Scientist: The target is an EAL domain-containing protein from Enterobacter, possibly just one domain of it, with this sequence: MKIEINGTIYNLTFRLEPIINRCFDVYGYELLTGVYNEYKNNYINPSYFFNTLNLEACLEILNVQIGKVNSLKSKNTTKIVSVNLNEKMLRLVVSHPELISSVYMLRDILRVEISEEIDLGKNLESLTKLRKLVPLWLDDFGCGDITNQKEHMHLFEIVKIDRQFLKNILAFKSGKYLIDEIIWGLHMKKIDVICEGVENITAMETYFKHNFEGYQGWLWESKNI

The starting design is a 63-residue minibinder: MSKEEKEKKLEEVEDKLFDIFFTYLEELQEAIKNGSEGNEEELEKLHEEFEEKLEEPLEEAEE

How does it sit?

Colleague: It has two helices joined by a loop. The first lays F18, F21, F22, L25, L28 and I32 along a largely hydrophobic target surface that includes F141, I146, M153, F172, L178 and I182. The second reaches the target's F172, K173 and W184. Binder Y24 and H47 both hydrogen-bond to target E181. All structures and outcomes here are computed predictions, and none is an experimental measurement.

Scientist: What does the mutation F22→W do in the binder's first helix?

Colleague: It comes out ahead in the prediction and becomes the parent, the design we build on and compare against. Tryptophan keeps phenylalanine's contacts with target F141, I146, Q149, K150 and M153, and adds a hydrogen bond to the I146 backbone. The indole probably suits this spot because it combines a broad nonpolar face with an NH donor.

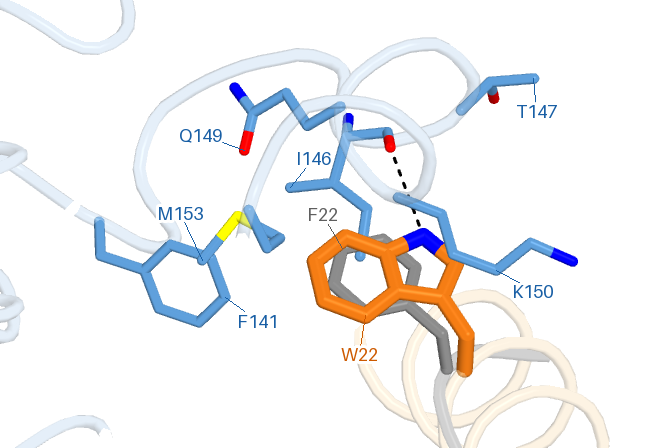
F22→W beside target F141, I146, Q149, K150 and M153, with the old side chain gray, the new one orange and target residues blue. In every panel, a dashed line is a polar contact in that particular model; the description keeps to bonds found in a majority of the models.

Scientist: And K33→W, near the end of that helix?

Colleague: It is predicted to be tolerated, with no gain, so the parent stays. The lysine has no lasting contact, whereas tryptophan lies against target Q164, F165 and N168 and hydrogen-bonds to the G142 backbone. Those additions don't explain the flat result.

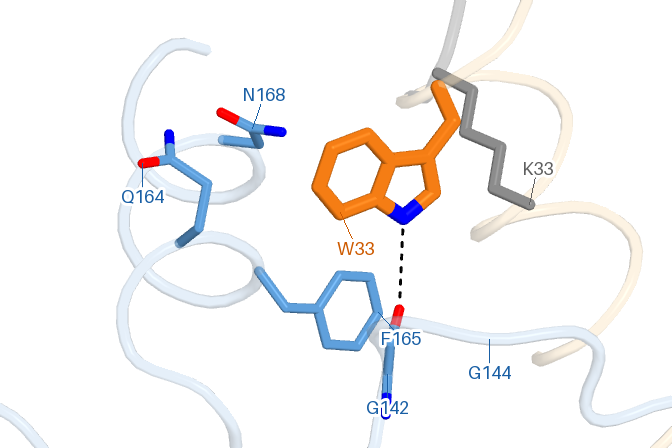
K33→W with target G142, Q164, F165 and N168.

Scientist: Suppose K33→W comes with L17→E and, in the second helix, H47→R?

Colleague: The trio finishes about level in silico and isn't kept. Binder E17 still touches target M188, and W33 occupies much the same spot as last round. R47 turns histidine's hydrogen bond with target E181 into a salt bridge and also meets Y177 and L178. A gain could be masking a loss, but we can't separate them.

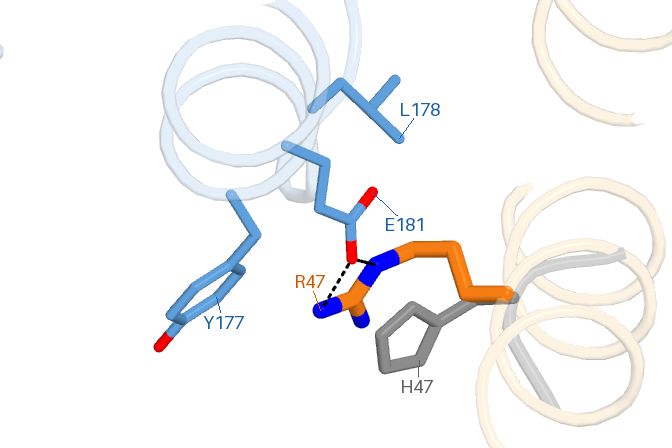
H47→R with target Y177, L178 and E181.

Scientist: What about E40→R with H47→Q, both in the second helix?

Colleague: That variant is expected to be a weaker binder. The parent's E40 rests against target F172 and K173 and hydrogen-bonds to the K173 backbone, while arginine only grazes them. Q47 still bonds to E181. I suspect the charge reversal next to a target lysine, though the mutations aren't tested apart.

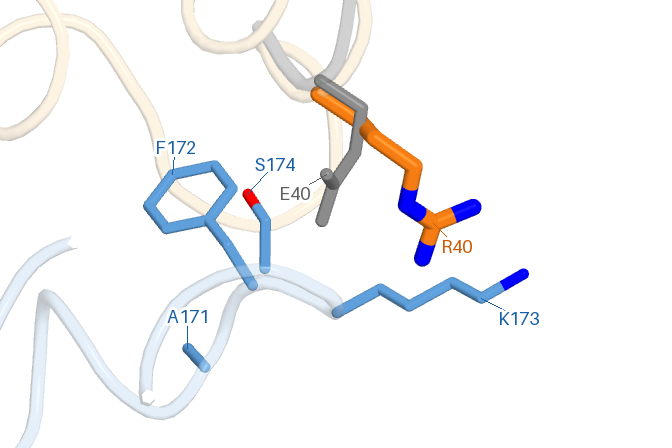
E40→R with target F172, K173 and S174.

Scientist: How do E14→Q and Q29→H fare in the first helix?

Colleague: The prediction hardly moves, and the parent stands. Binder position 14 only brushes target M188 either way. Histidine preserves glutamine's hydrogen bonds to the backbone of target G142 and G144, and its ring adds contact with G142 and F165. It looks like an equivalent partner for that loop.

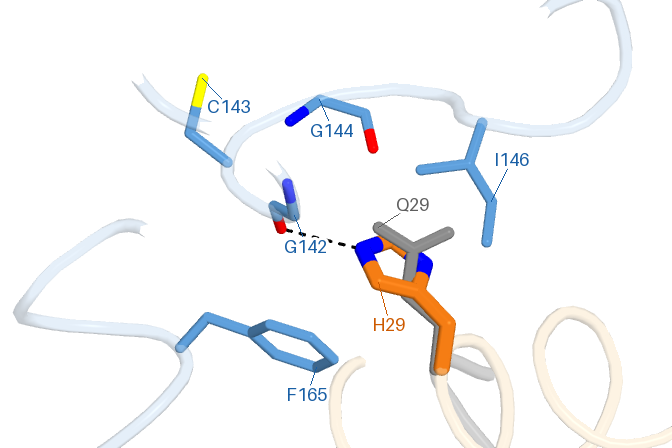
Q29→H with target G142, G144, I146 and F165.

Scientist: And Q29→H together with F18→W and I32→V?

Colleague: This combination outperforms the parent in silico, and all three mutations carry forward. W18 meets target K150, M153, M188 and K189, as phenylalanine does, but with a larger ring. H29 again holds the glycine backbones. V32 retains N168, I169 and F172, adds F165, and hydrogen-bonds to N168 through its backbone, though W22 loses its bond to I146. Since H29 brings no gain in the previous round, positions 18 and 32 are plausible contributors, but neither is isolated.

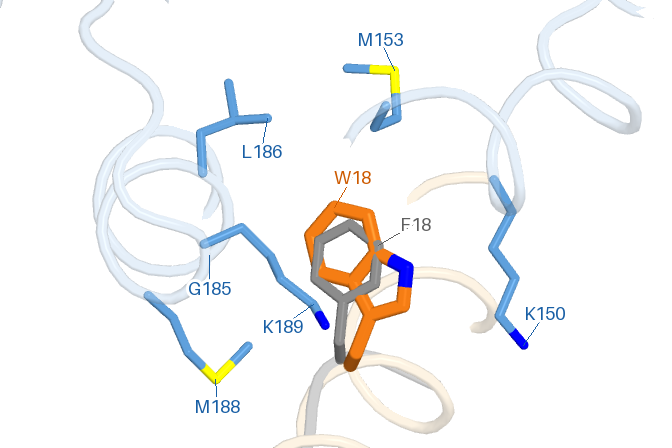
F18→W with target K150, M153, M188 and K189.

Scientist: What happens with Y24→R, plus S36→G in the loop?

Colleague: The pair comes out behind in the prediction. Tyrosine both hydrogen-bonds to target E181 and leans against it, while arginine offers just a salt bridge. Binder position 36 scarcely reaches the target in either form. Losing the ring may cost more than the charge pairing returns, or glycine may loosen the loop.

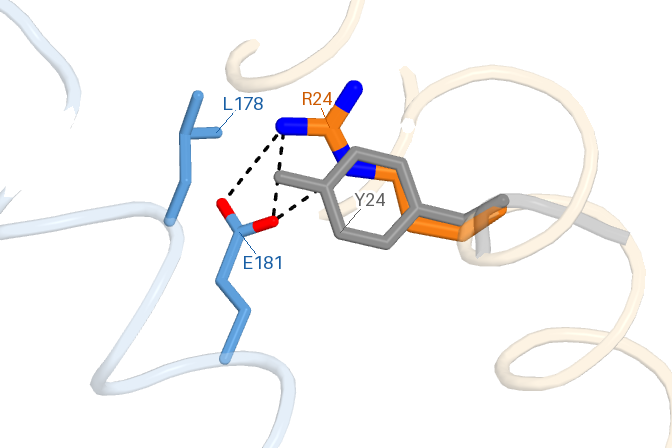
Y24→R with target L178 and E181.

Scientist: Suppose we go back with W18→F and V32→I, and add H29→R?

Colleague: That set underperforms in silico. R29 gains a salt bridge to target E116 but gives up the hydrogen bond to G142. F18 trades M188 for G185, and I32 loses F165 and the backbone bond to N168. Undoing part of the earlier gain could account for this, so arginine can't be singled out.

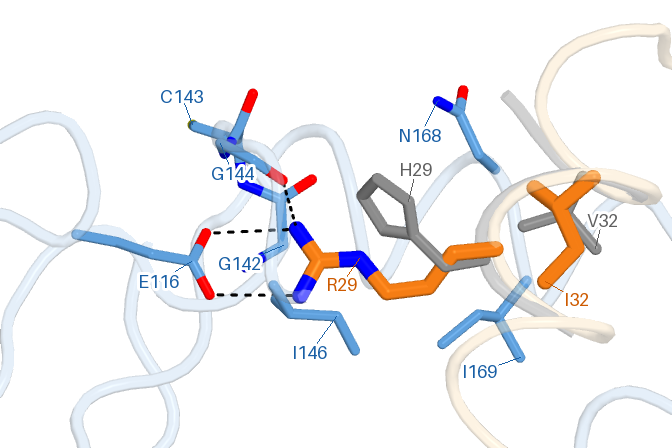
H29→R and V32→I with target E116, G142, G144, I146, N168 and I169.

Scientist: How about L25→W, L28→P and E51→D?

Colleague: Together they are predicted to be severely damaging. No reliable bound arrangement emerges, so there are no new contacts to read. In the parent, L25 sits against target F141, I146 and I182, L28 against L178 and I182, and E51 near the like-charged E181. Proline lacks the backbone NH a helix needs, and tryptophan may crowd the leucine site. Either could disrupt the fit.

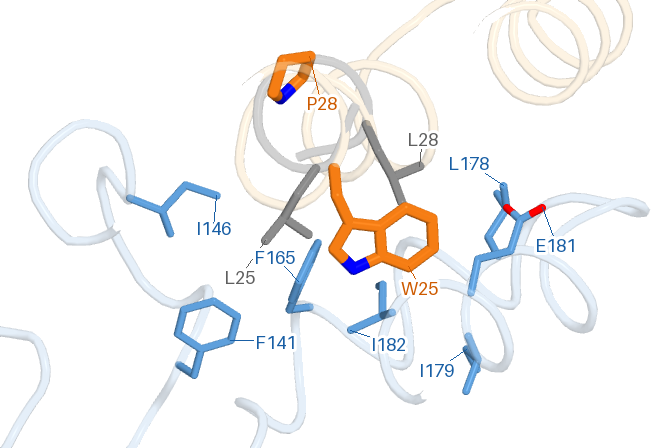
L25→W and L28→P, laid onto the parent's pose, with target F141, I146, L178 and I182.

Scientist: And L25→K with E51→Y?

Colleague: Weaker binding is expected. Y51 replaces the like-charge pairing at target E181 with a hydrogen bond, and K25 forms a salt bridge to E116. However, position 25 loses I146 and I182, and binder W22 and E26 also lose I146. My inference is that the new polar contacts can't make up for the lost hydrophobic fit.

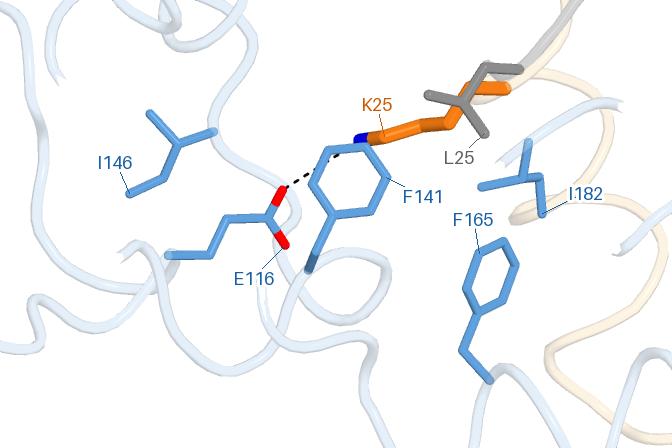
L25→K with target E116, F141, I146 and I182.

Scientist: What does G35→M do alone, in the loop?

Colleague: It falls behind the parent in the prediction. Glycine only skims target N168 and F172, whereas methionine settles against A171 and F172. The contacts don't account for the decline; perhaps methionine suits the shape of the turn less well.

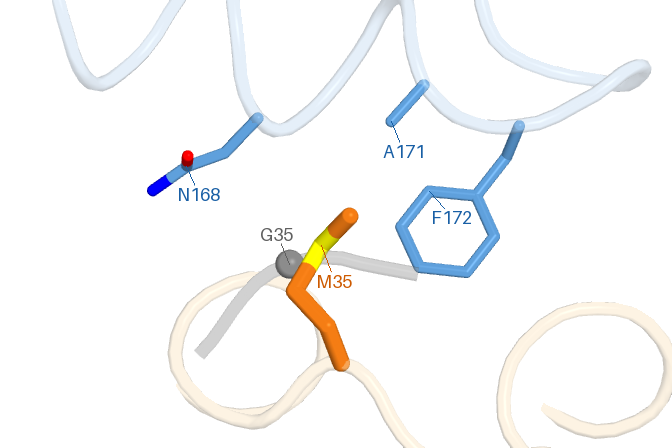
G35→M with target N168, A171 and F172.

Scientist: And D15→E, in the first helix?

Colleague: Predicted binding is essentially unchanged, so D15 stays. Its salt bridge to target K189 in the starting design is only a glancing contact in this parent, and glutamate finds no consistent partner. The position seems peripheral.

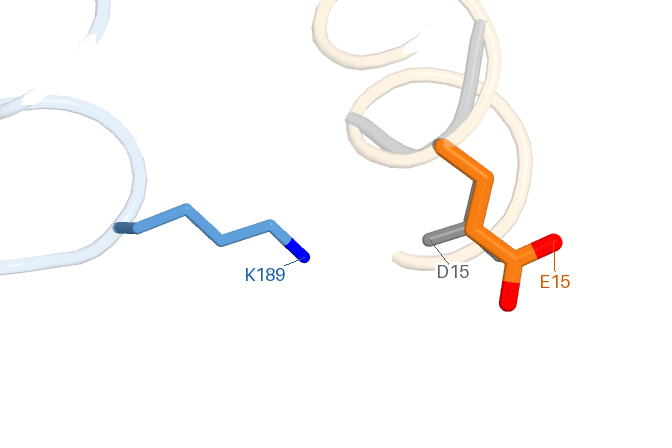
D15→E with target K189.

Scientist: What comes of L17→F, Y24→K and V32→L?

Colleague: That design is expected to be a much weaker binder. F17 adds target W184 and G185, and L32 keeps valine's neighbors, though without the backbone bond to N168. K24 fails to hold E181. Meanwhile binder W18 loses M188, F50 loses W184 and E40 loses its bond to S174. Both variants lacking Y24 fare worse, which suggests the tyrosine matters, but each carries other mutations.

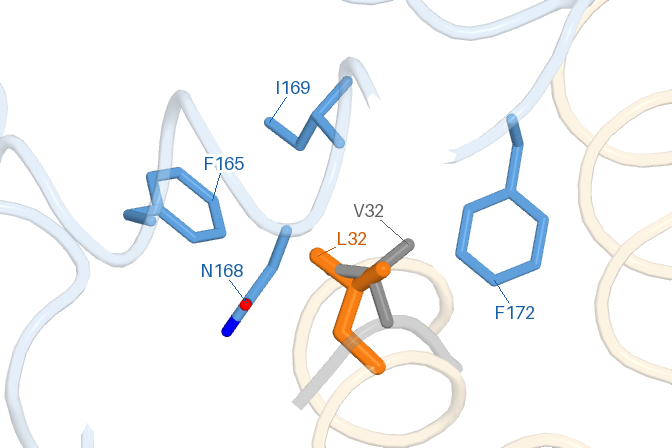
V32→L with target F165, N168, I169 and F172.

Scientist: And G35→P with H47→R?

Colleague: The pair is predicted to be advantageous and becomes the new parent. Proline fits against target N168, A171 and F172, where glycine makes little contact. R47 forms a salt bridge with E181 and lies along Y177 and L178, while V32 loses its backbone bond to N168. Since methionine at 35 adds contact yet falls behind, any benefit from proline may come from fixing the turn. R47 also appears in an earlier level result, so the credit stays with the pair.

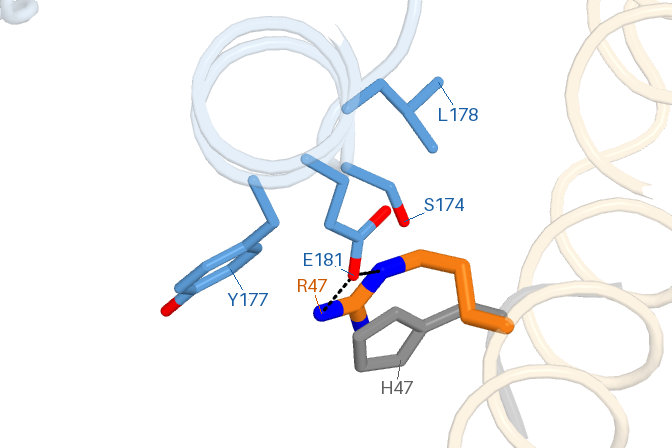
H47→R with target S174, Y177, L178 and E181.

Scientist: What about F21→I with E40→L?

Colleague: The prediction puts that far behind. Position 21 leaves target I182 and touches W184, G185 and M188, while binder L17 loses M188 and L25 loses F141 and I146. L40 keeps F172, but its side chain can't hydrogen-bond, and the links to K173 and S174 disappear. Both the hydrophobic center and a polar anchor seem disturbed, in unknown proportions.

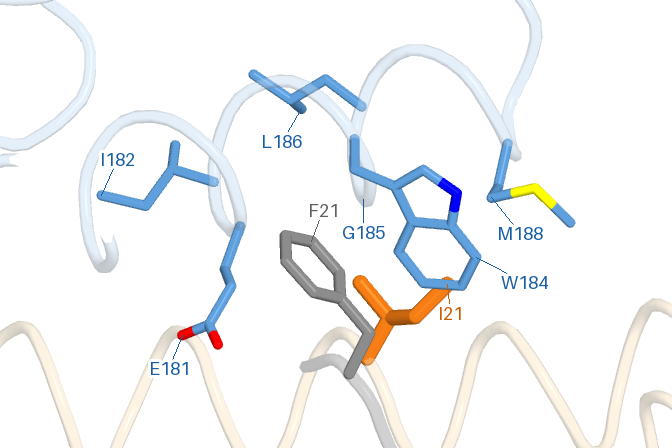
F21→I with target I182, W184, G185 and M188.

Scientist: How does E14→Q do by itself?

Colleague: It is neutral in silico and isn't adopted. Glutamate has only a faint contact with target M188, and glutamine has no persistent one. As in the earlier round with this mutation, the charge here appears to matter little.

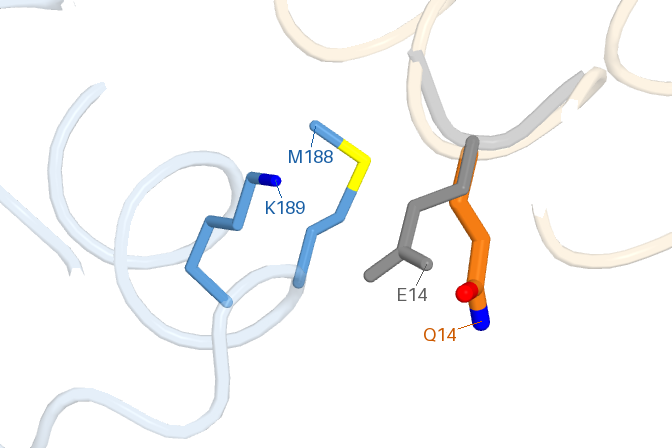
E14→Q with target M188 and K189.

Scientist: And E26→V, also in the first helix?

Colleague: That is predicted to be tolerated, without improving on the parent. Both side chains touch target I146, so the contact apparently needs only a few nonpolar carbons, which either can supply.

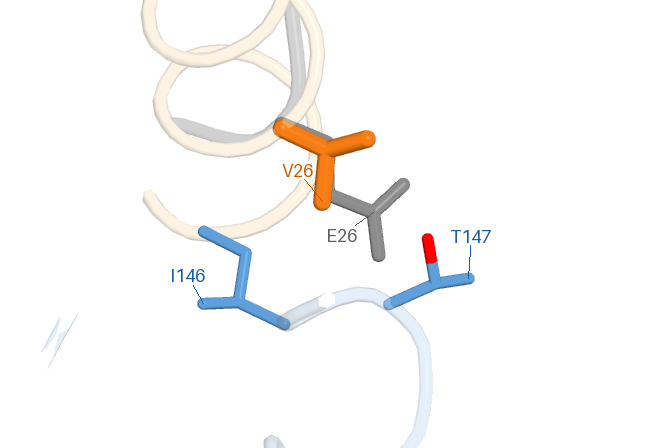
E26→V with target I146 and T147.

Scientist: Which design is best overall?

Colleague: The one carrying F18→W, F22→W, Q29→H, I32→V, G35→P and H47→R. It comes out far ahead of the start in the prediction, with a confidently modelled interface. Its sequence is: MSKEEKEKKLEEVEDKLWDIFWTYLEELHEAVKNPSEGNEEELEKLREEFEEKLEEPLEEAEE

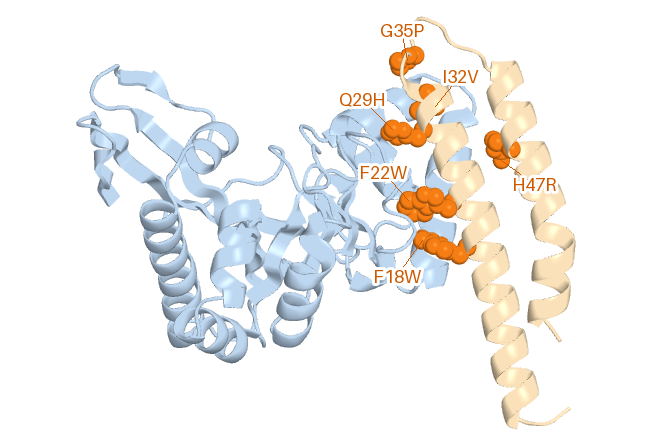
The whole final complex, with the target pale blue, the binder pale orange and side chains that differ from the start as orange spheres.

Scientist: So what does this target want from a binder?

Colleague: The predictions favor a hydrophobic stripe along an unbroken first helix. That means aromatics at binder 18, 21 and 22, and leucines at 25 and 28, covering target F141, I146, M153, L178 and I182. Tryptophan at 22 is the one gain shown in isolation. Position 29 suits histidine or glutamine, which can hydrogen-bond to the backbone of target G142 and G144. Valine at 32 and proline at 35 fit the patch around N168 and F172.

On the polar side, they favor binder E40 against target K173 and S174, and Y24 and R47 around target E181. Binder positions 14, 15, 26 and 33 are indifferent to the substitutions tried.

They disfavor methionine at 35 and, on the evidence of combined mutations, proline within the first helix, charge or extra bulk at 25, and replacing F21, Y24 or E40. Above all, they argue against giving up a good hydrophobic fit to gain a salt bridge.